Target, large ribosomal subunit protein uL30 (possibly a single domain of it): MYAVVQVRGVVNTRKDIKDTLKMLRLHHINHCVLVADTPENLGMIRKVKDYVAYGEVDAATLETILKTRGRVIGDDPLTDEYIKSNSSTYSSIVEFAQALAKGESRLRDIPGLKPVLRLHPPRKGYKTTKRTFVQGGALGYYGPEINTLLYKMR

Starting design, a 67-residue minibinder: GLEELEERQAEINDAIDDAPRRARARLVAQGGDPNDDDALDDVIDEIEEPLYHQGMAVYYAIERLQQ

Predicted structure:
Amino acid sequence: MYAVVQVRGVVNTRKDIKDTLKMLRLHHINHCVLVADTPENLGMIRKVKDYVAYGEVDAATLETILKTRGRVIGDDPLTDEYIKSNSSTYSSIVEFAQALAKGESRLRDIPGLKPVLRLHPPRKGYKTTKRTFVQGGALGYYGPEINTLLYKMR
Amino acid sequence: GLEELEERQAEINDAIDDAPRRARARLVAQGGDPNDDDALDDVIDEIEEPLYHQGMAVYYAIERLQQ
């Protein structure tokens, strides 16, 4: 399971990049989506790599983000009670987060759960948006360090 | 100082968290349907956009103080 965070705005950006961000449901900085590890999804992420931070999200980070930033239709907070009432498979955020991290589930498997997580600006901010993470900036593939970024945005 | 900037960042995060309530009130005042989730999300996006930019500006100010 990849988490993908939009780091840069799309002013003066090519249409094909804007269209790919739209397909990922990324319209604003600090929005986050979860995508399954498929060739199609990785192709979309690579297309927009200069606008996003992404990496493999773990269960503990997903639990934290869902508890703090998870929203359902009507923009009410996600709760254990909501999951229990709206899933035949899961009874808590913890259980659902474990399945998400393993790629066994998607956010849409909980009816009414918003597919886009509206994160806070990261505590202490992003590094430069002109370089990749490997180069000491904010863009592109973070690997497991995506979990550190997500925690700052909770 | 650093303390003032950290308070401002906390205020911005609180305003972001309050955006759904403000968006619902604005949508109703405009004669919209508060149960139209897409319309509600559009108004939330409008309220959050400047708050995200203000939060980034505070981040850059904090970074400069810590150099």

The site consisted mostly of target loops and was rich in basic residues. Helix 1 of the binder lay against target H120 and P121, with binder D17 forming a salt bridge to target R69. On helix 2, D37, D41, D45 and E48 paired with target K114 or R118, while residues farther along reached the target's H28 to H31 segment, G125 and Y126. Both helices touched the target loop containing I73, G74 and D75.

All structures and outcomes were computed rather than measured, so every statement about binding is a prediction from a modeled interface. Each candidate carried one substitution in the running best, initially the starting design.

The first candidate, L40K in helix 2, scored above the starting design. Leucine had rested against target G74, whereas lysine formed a salt bridge with the neighboring D75. The binder lost a hydrogen bond from R24 to the target G74 backbone and the packing of I44 against target D75. The new charge pair probably outweighed these losses, and L40K was carried forward.

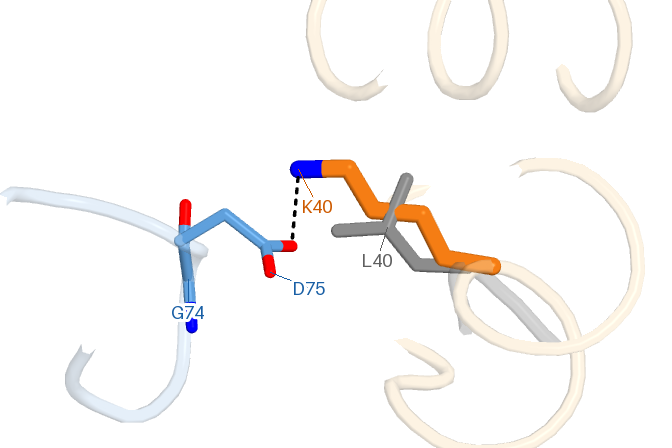
L40K beside target G74 and D75, with the old side chain in gray, the new one in orange and target residues in blue. Each close-up shows one of several predicted models, with close polar atoms joined by dashes; the text goes by what most predictions agree on, which may be fewer bonds.

I16M, in helix 1, was predicted to impair binding severely. Isoleucine had packed against target H120 and P121, and with methionine the binder could not be placed reliably. A compact, branched side chain may fit against these rings better than a longer, flexible one.

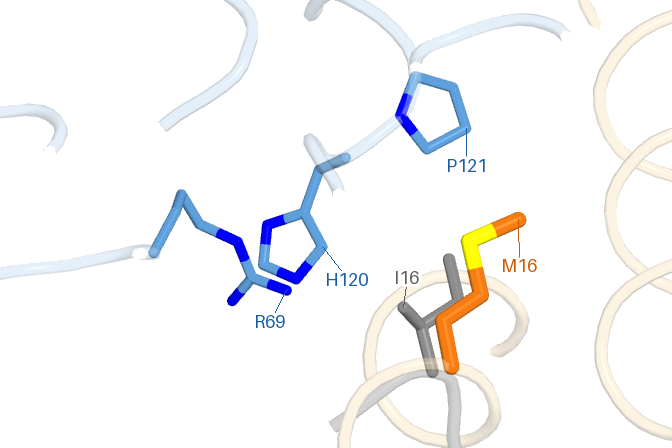
I16M with target R69, H120 and P121.

With D37A, early in helix 2, predicted binding was greatly reduced. Although close to the like charge of target D75, the aspartate had touched target I73, hydrogen-bonded to the G74 backbone and formed a salt bridge with K114. Alanine made no persistent contact and the binder adopted a different pose, suggesting that the aspartate helped fix this end of the helix in place.

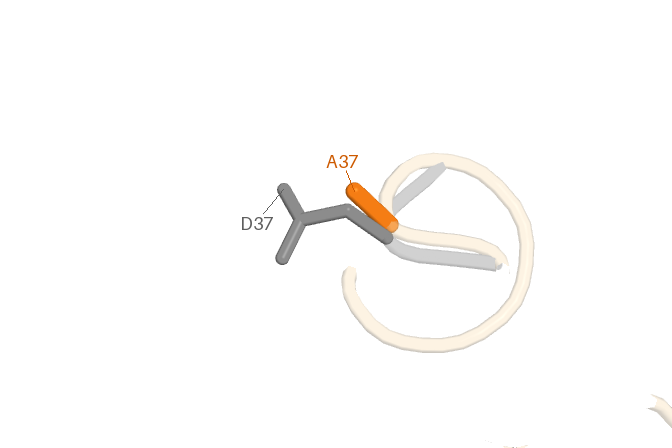
D37A, with the old binder superimposed on the new pose and no target residue near enough to be drawn.

D37N scored far below the running best. Asparagine is about the size of aspartate and can still form hydrogen bonds, yet the model found no dependable binding arrangement. Because the amide is uncharged, the result pointed to the salt bridge with target K114 as an important contribution of this position.

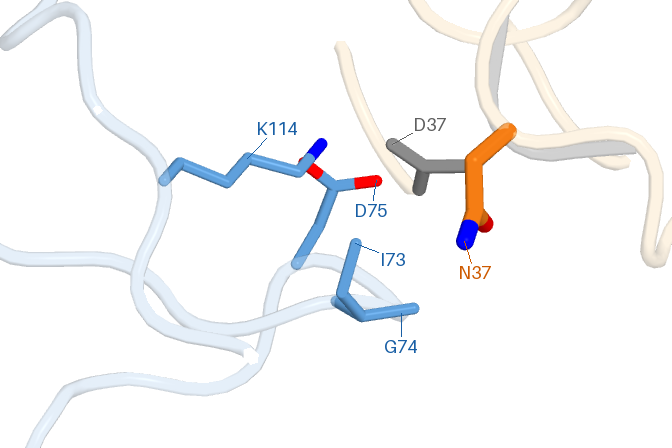
D37N overlaid on the earlier design's pose, with target I73, G74, D75 and K114.

D37E was predicted to be neutral. Glutamate reproduced the contacts with target I73, the G74 backbone and K114, and remained near target D75. The position appeared to tolerate an extra methylene group provided that the carboxylate was present. The running best kept D37.

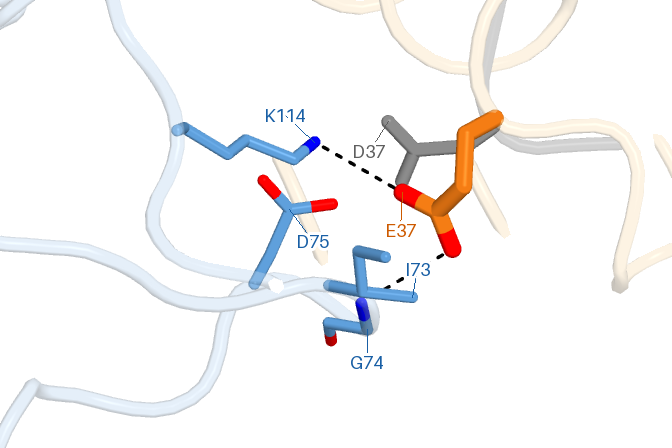
D37E with target I73, G74, D75 and K114.

Farther along helix 2, D45F was predicted to be strongly deleterious. Aspartate had packed against and hydrogen-bonded to target H28 while forming a salt bridge with target R118. Phenylalanine offers a bulky ring in place of those polar interactions, which may explain why the candidate had no well-defined pose.

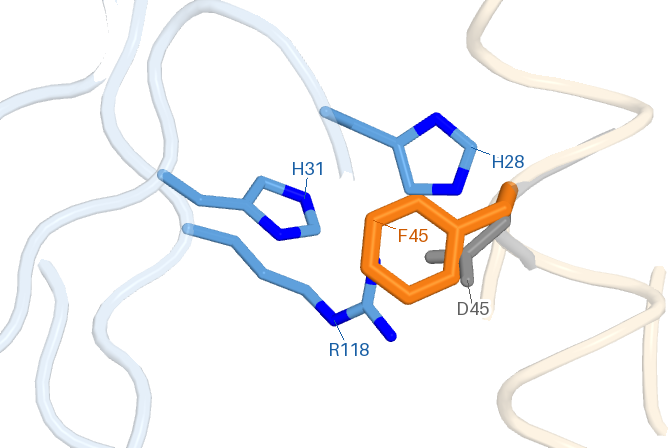
D45F overlaid on the earlier design's pose, with target H28, H31 and R118.

The D41E candidate scored below the running best. Glutamate kept the aspartate's salt bridges to target K114 and R118, stayed near target D75 and added packing against K114. However, binder D37 lost its contact with target I73 and its hydrogen bond to the G74 backbone. The longer side chain may have preserved its own charge pairs at the expense of the fit one helical turn away.

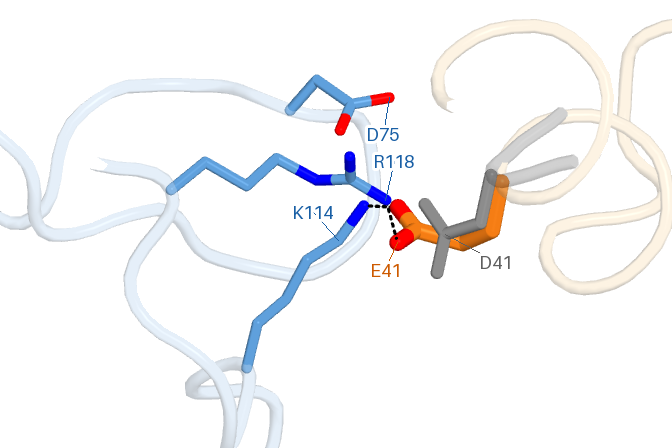
D41E with target D75, K114 and R118.

D37L was predicted to impair binding greatly, and its placement on the target was uncertain. Leucine could in principle pack against target I73, but its side chain cannot replace the hydrogen bond to target G74 or the salt bridge to K114. Together with the alanine, asparagine and glutamate candidates, this suggested that binder position 37 needed a negative charge.

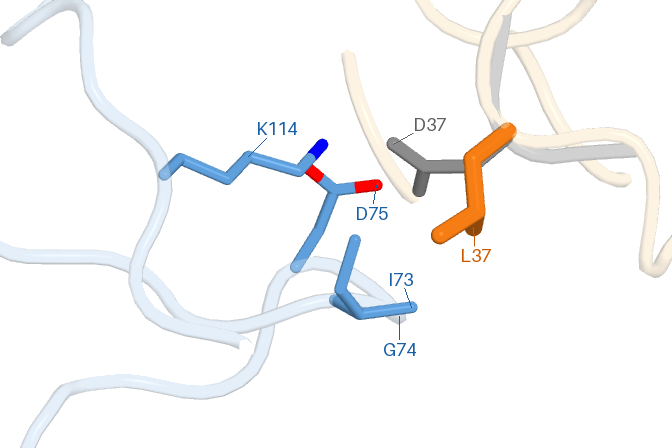
D37L overlaid on the earlier design's pose, with target I73, G74, D75 and K114.

Predicted binding was essentially unchanged by M56Q in helix 2. In the running best, methionine lay against target P121, P122, G125 and Y126, whereas glutamine only grazed G125 and Y126. The methionine packing therefore seemed to contribute little overall. With no gain, the substitution was not adopted.

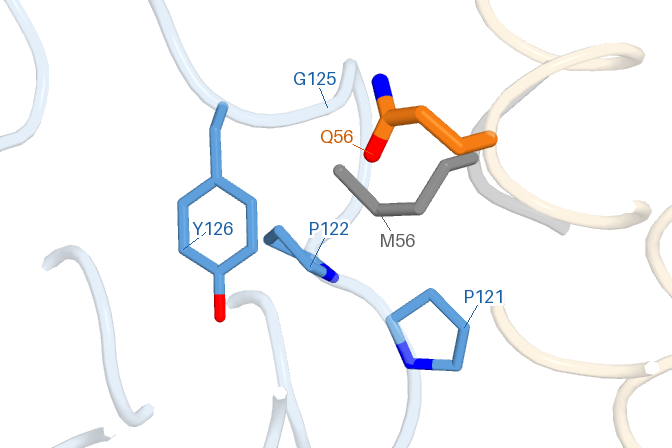
M56Q with target P121, P122, G125 and Y126.

In helix 1, N13T scored far below the running best. Asparagine had rested against target H120, and the threonine candidate gave no trustworthy model of the complex. Threonine branches close to the backbone and might fit poorly there, although the original contact alone did not explain so large an effect.

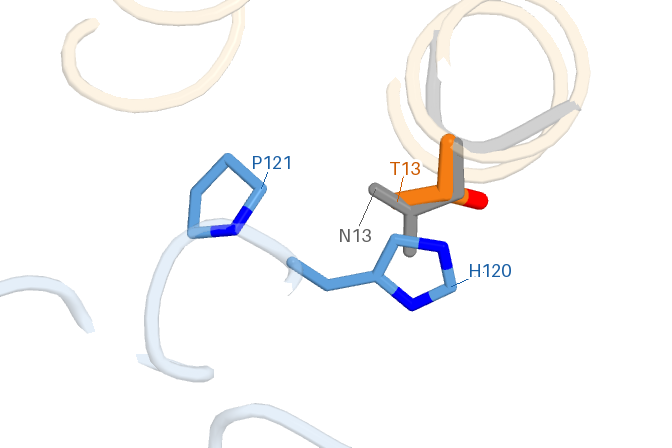
N13T overlaid on the earlier design's pose, with target H120 and P121.

D41Y sharply reduced predicted binding. It replaced the carboxylate that had bridged target K114 and R118 with a large, neutral ring, and the binder's position became uncertain. Both the lost charge and the added bulk could have contributed.

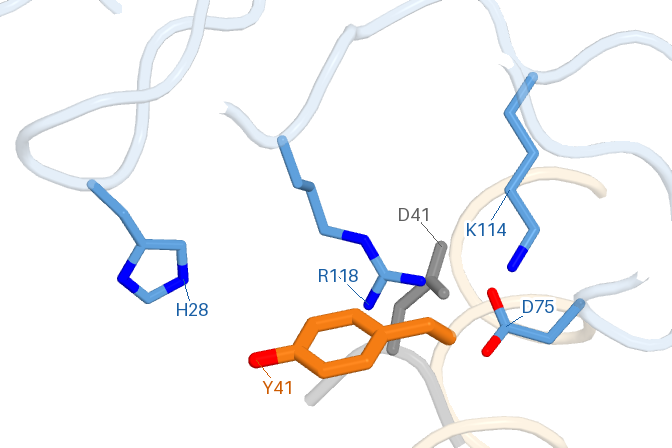
D41Y with target H28, D75, K114 and R118.

D41W was predicted to be highly deleterious and yielded no reliable pose. Tryptophan is larger still and cannot form the salt bridges to target K114 and R118. Since even glutamate had scored below aspartate, binder position 41 appeared to favor a side chain that was both short and acidic.

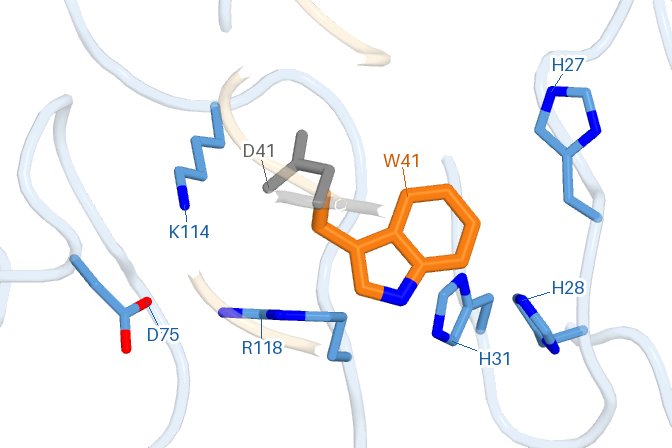
D41W with target H27, H28, H31, D75, K114 and R118.

E48W, midway along helix 2, was predicted to impair binding severely. Glutamate had joined binder D41 and D45 in pairing with target R118, and with tryptophan the complex could not be modeled with confidence. An indole ring can stack against arginine, but here it apparently could not stand in for the salt bridge.

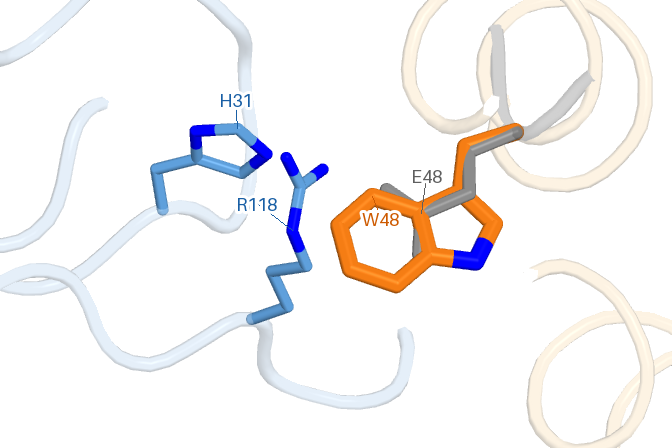
E48W overlaid on the earlier design's pose, with target H31 and R118.

Y59L, toward the end of helix 2, scored about level with the running best. Tyrosine had lain along the target loop from P121 to G125, whereas leucine touched only P121 and G125. Binder Y52 also gained a hydrogen bond to the backbone of target L119. Either that bond offset the reduced packing or the ring contributed little. Y59 was retained.

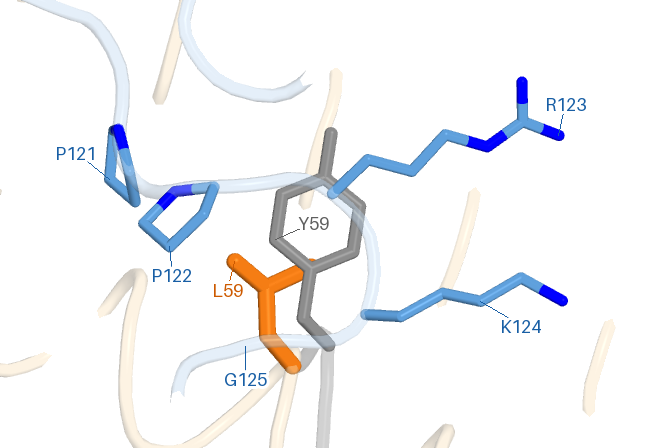
Y59L with target P121, P122, R123, K124 and G125.

With N13Q, predicted binding was greatly reduced. Glutamine keeps the amide of the asparagine that had contacted target H120 but extends it by a methylene group, and no convincing pose emerged. Considered alongside N13T, this suggested that the exact size and shape of the side chain mattered, and that polarity alone was insufficient.

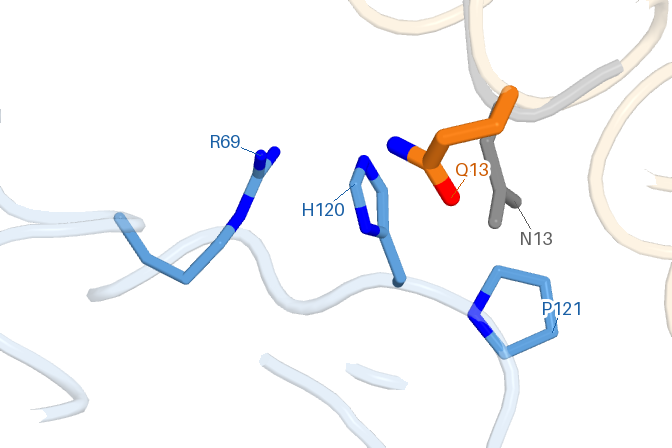
N13Q overlaid on the earlier design's pose, with target R69, H120 and P121.

A10D, in helix 1, was predicted to improve binding. Alanine had made no consistent contact with the target, whereas aspartate formed a salt bridge with target R123. Elsewhere, binder H53 gained packing against target I29, and binder M56 lost contact with target Y126. The benefit probably came from giving another basic target residue an acidic partner. A10D joined L40K in the running best.

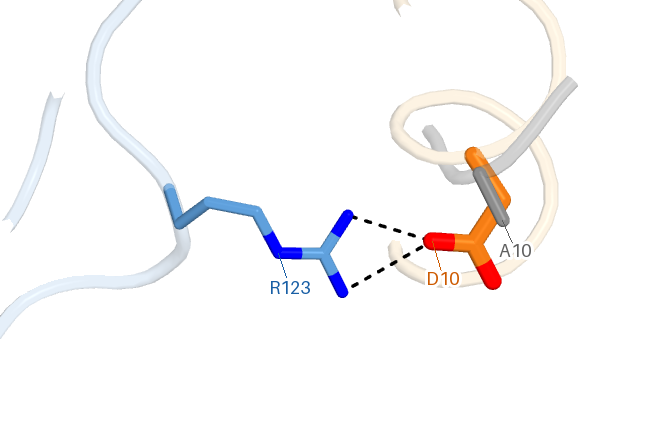
A10D with target R123.

I44L, in helix 2, left predicted binding about the same. Leucine packed against target R118 as isoleucine had, and binder K40 gained a hydrogen bond to the backbone of target G74. Either aliphatic isomer seemed adequate beside the arginine, and the running best kept I44.

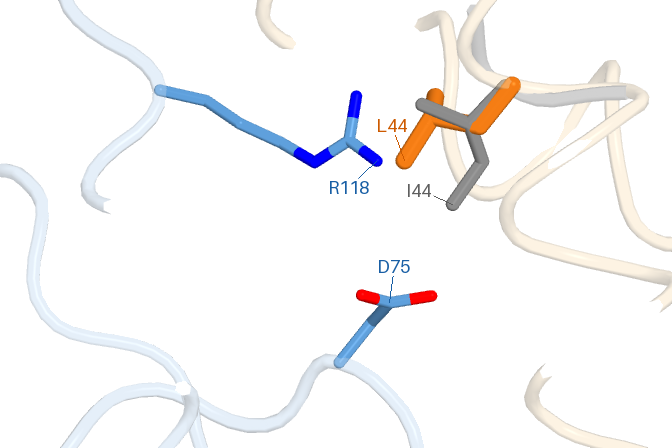
I44L with target D75 and R118.

E49M, in the same helix, scored far below the running best. Glutamate had hydrogen-bonded to target H28, whereas methionine only packed against it. Contacts shifted farther along the binder: H53 lost target I29, M56 exchanged target P121 and P122 for Y126, and Y59 gained target G125. The hydrogen bond may have helped position the helix in a way that nonpolar contact could not.

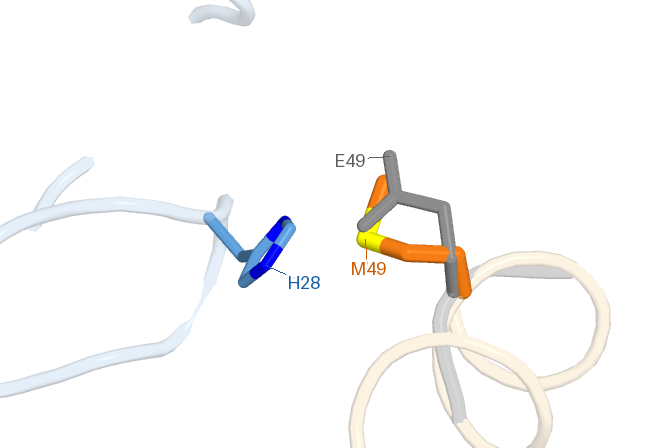
E49M with target H28.

The best design overall combined A10D and L40K. It scored far above the starting design, and its interface was predicted with confidence.

Final design: GLEELEERQDEINDAIDDAPRRARARLVAQGGDPNDDDAKDDVIDEIEEPLYHQGMAVYYAIERLQQ

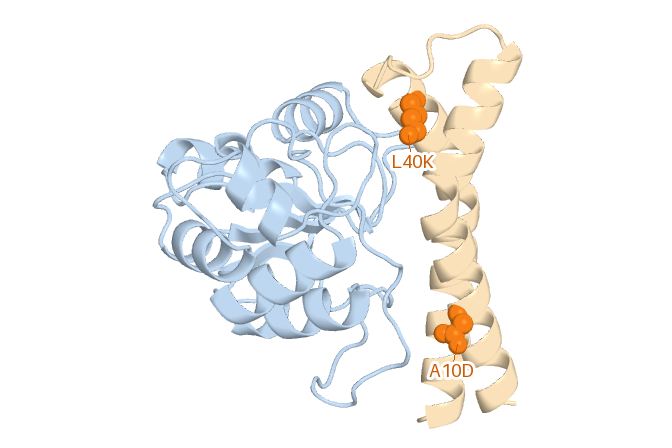
The whole final complex, with the target in pale blue, the binder in pale orange and the side chains changed by A10D and L40K as orange spheres.

Against this target, the predictions favored a binder that matched the site's charges locally. The acidic face of helix 2 appeared to carry much of the interface: aspartate or glutamate at position 37 for target K114, aspartate at 41 for target K114 and R118, D45 and E48 for target R118, and E49 as a hydrogen-bond partner for target H28. The gains came from added charge pairs, with lysine at binder position 40 facing target D75 and aspartate at position 10 facing target R123. On helix 1, the predictions favored keeping N13 and I16 against target H120, where even modest changes in shape were costly. Binder D17 and Y52 also contacted the target in the final design but were never varied.

Binder positions 44, 56 and 59 each tolerated the one alternative tried, without benefit. The predictions argued against removing the charge at 37, lengthening the side chain at 13 or 41, placing aromatic rings at 41, 45 or 48, and trading the hydrogen bond at 49 for nonpolar packing.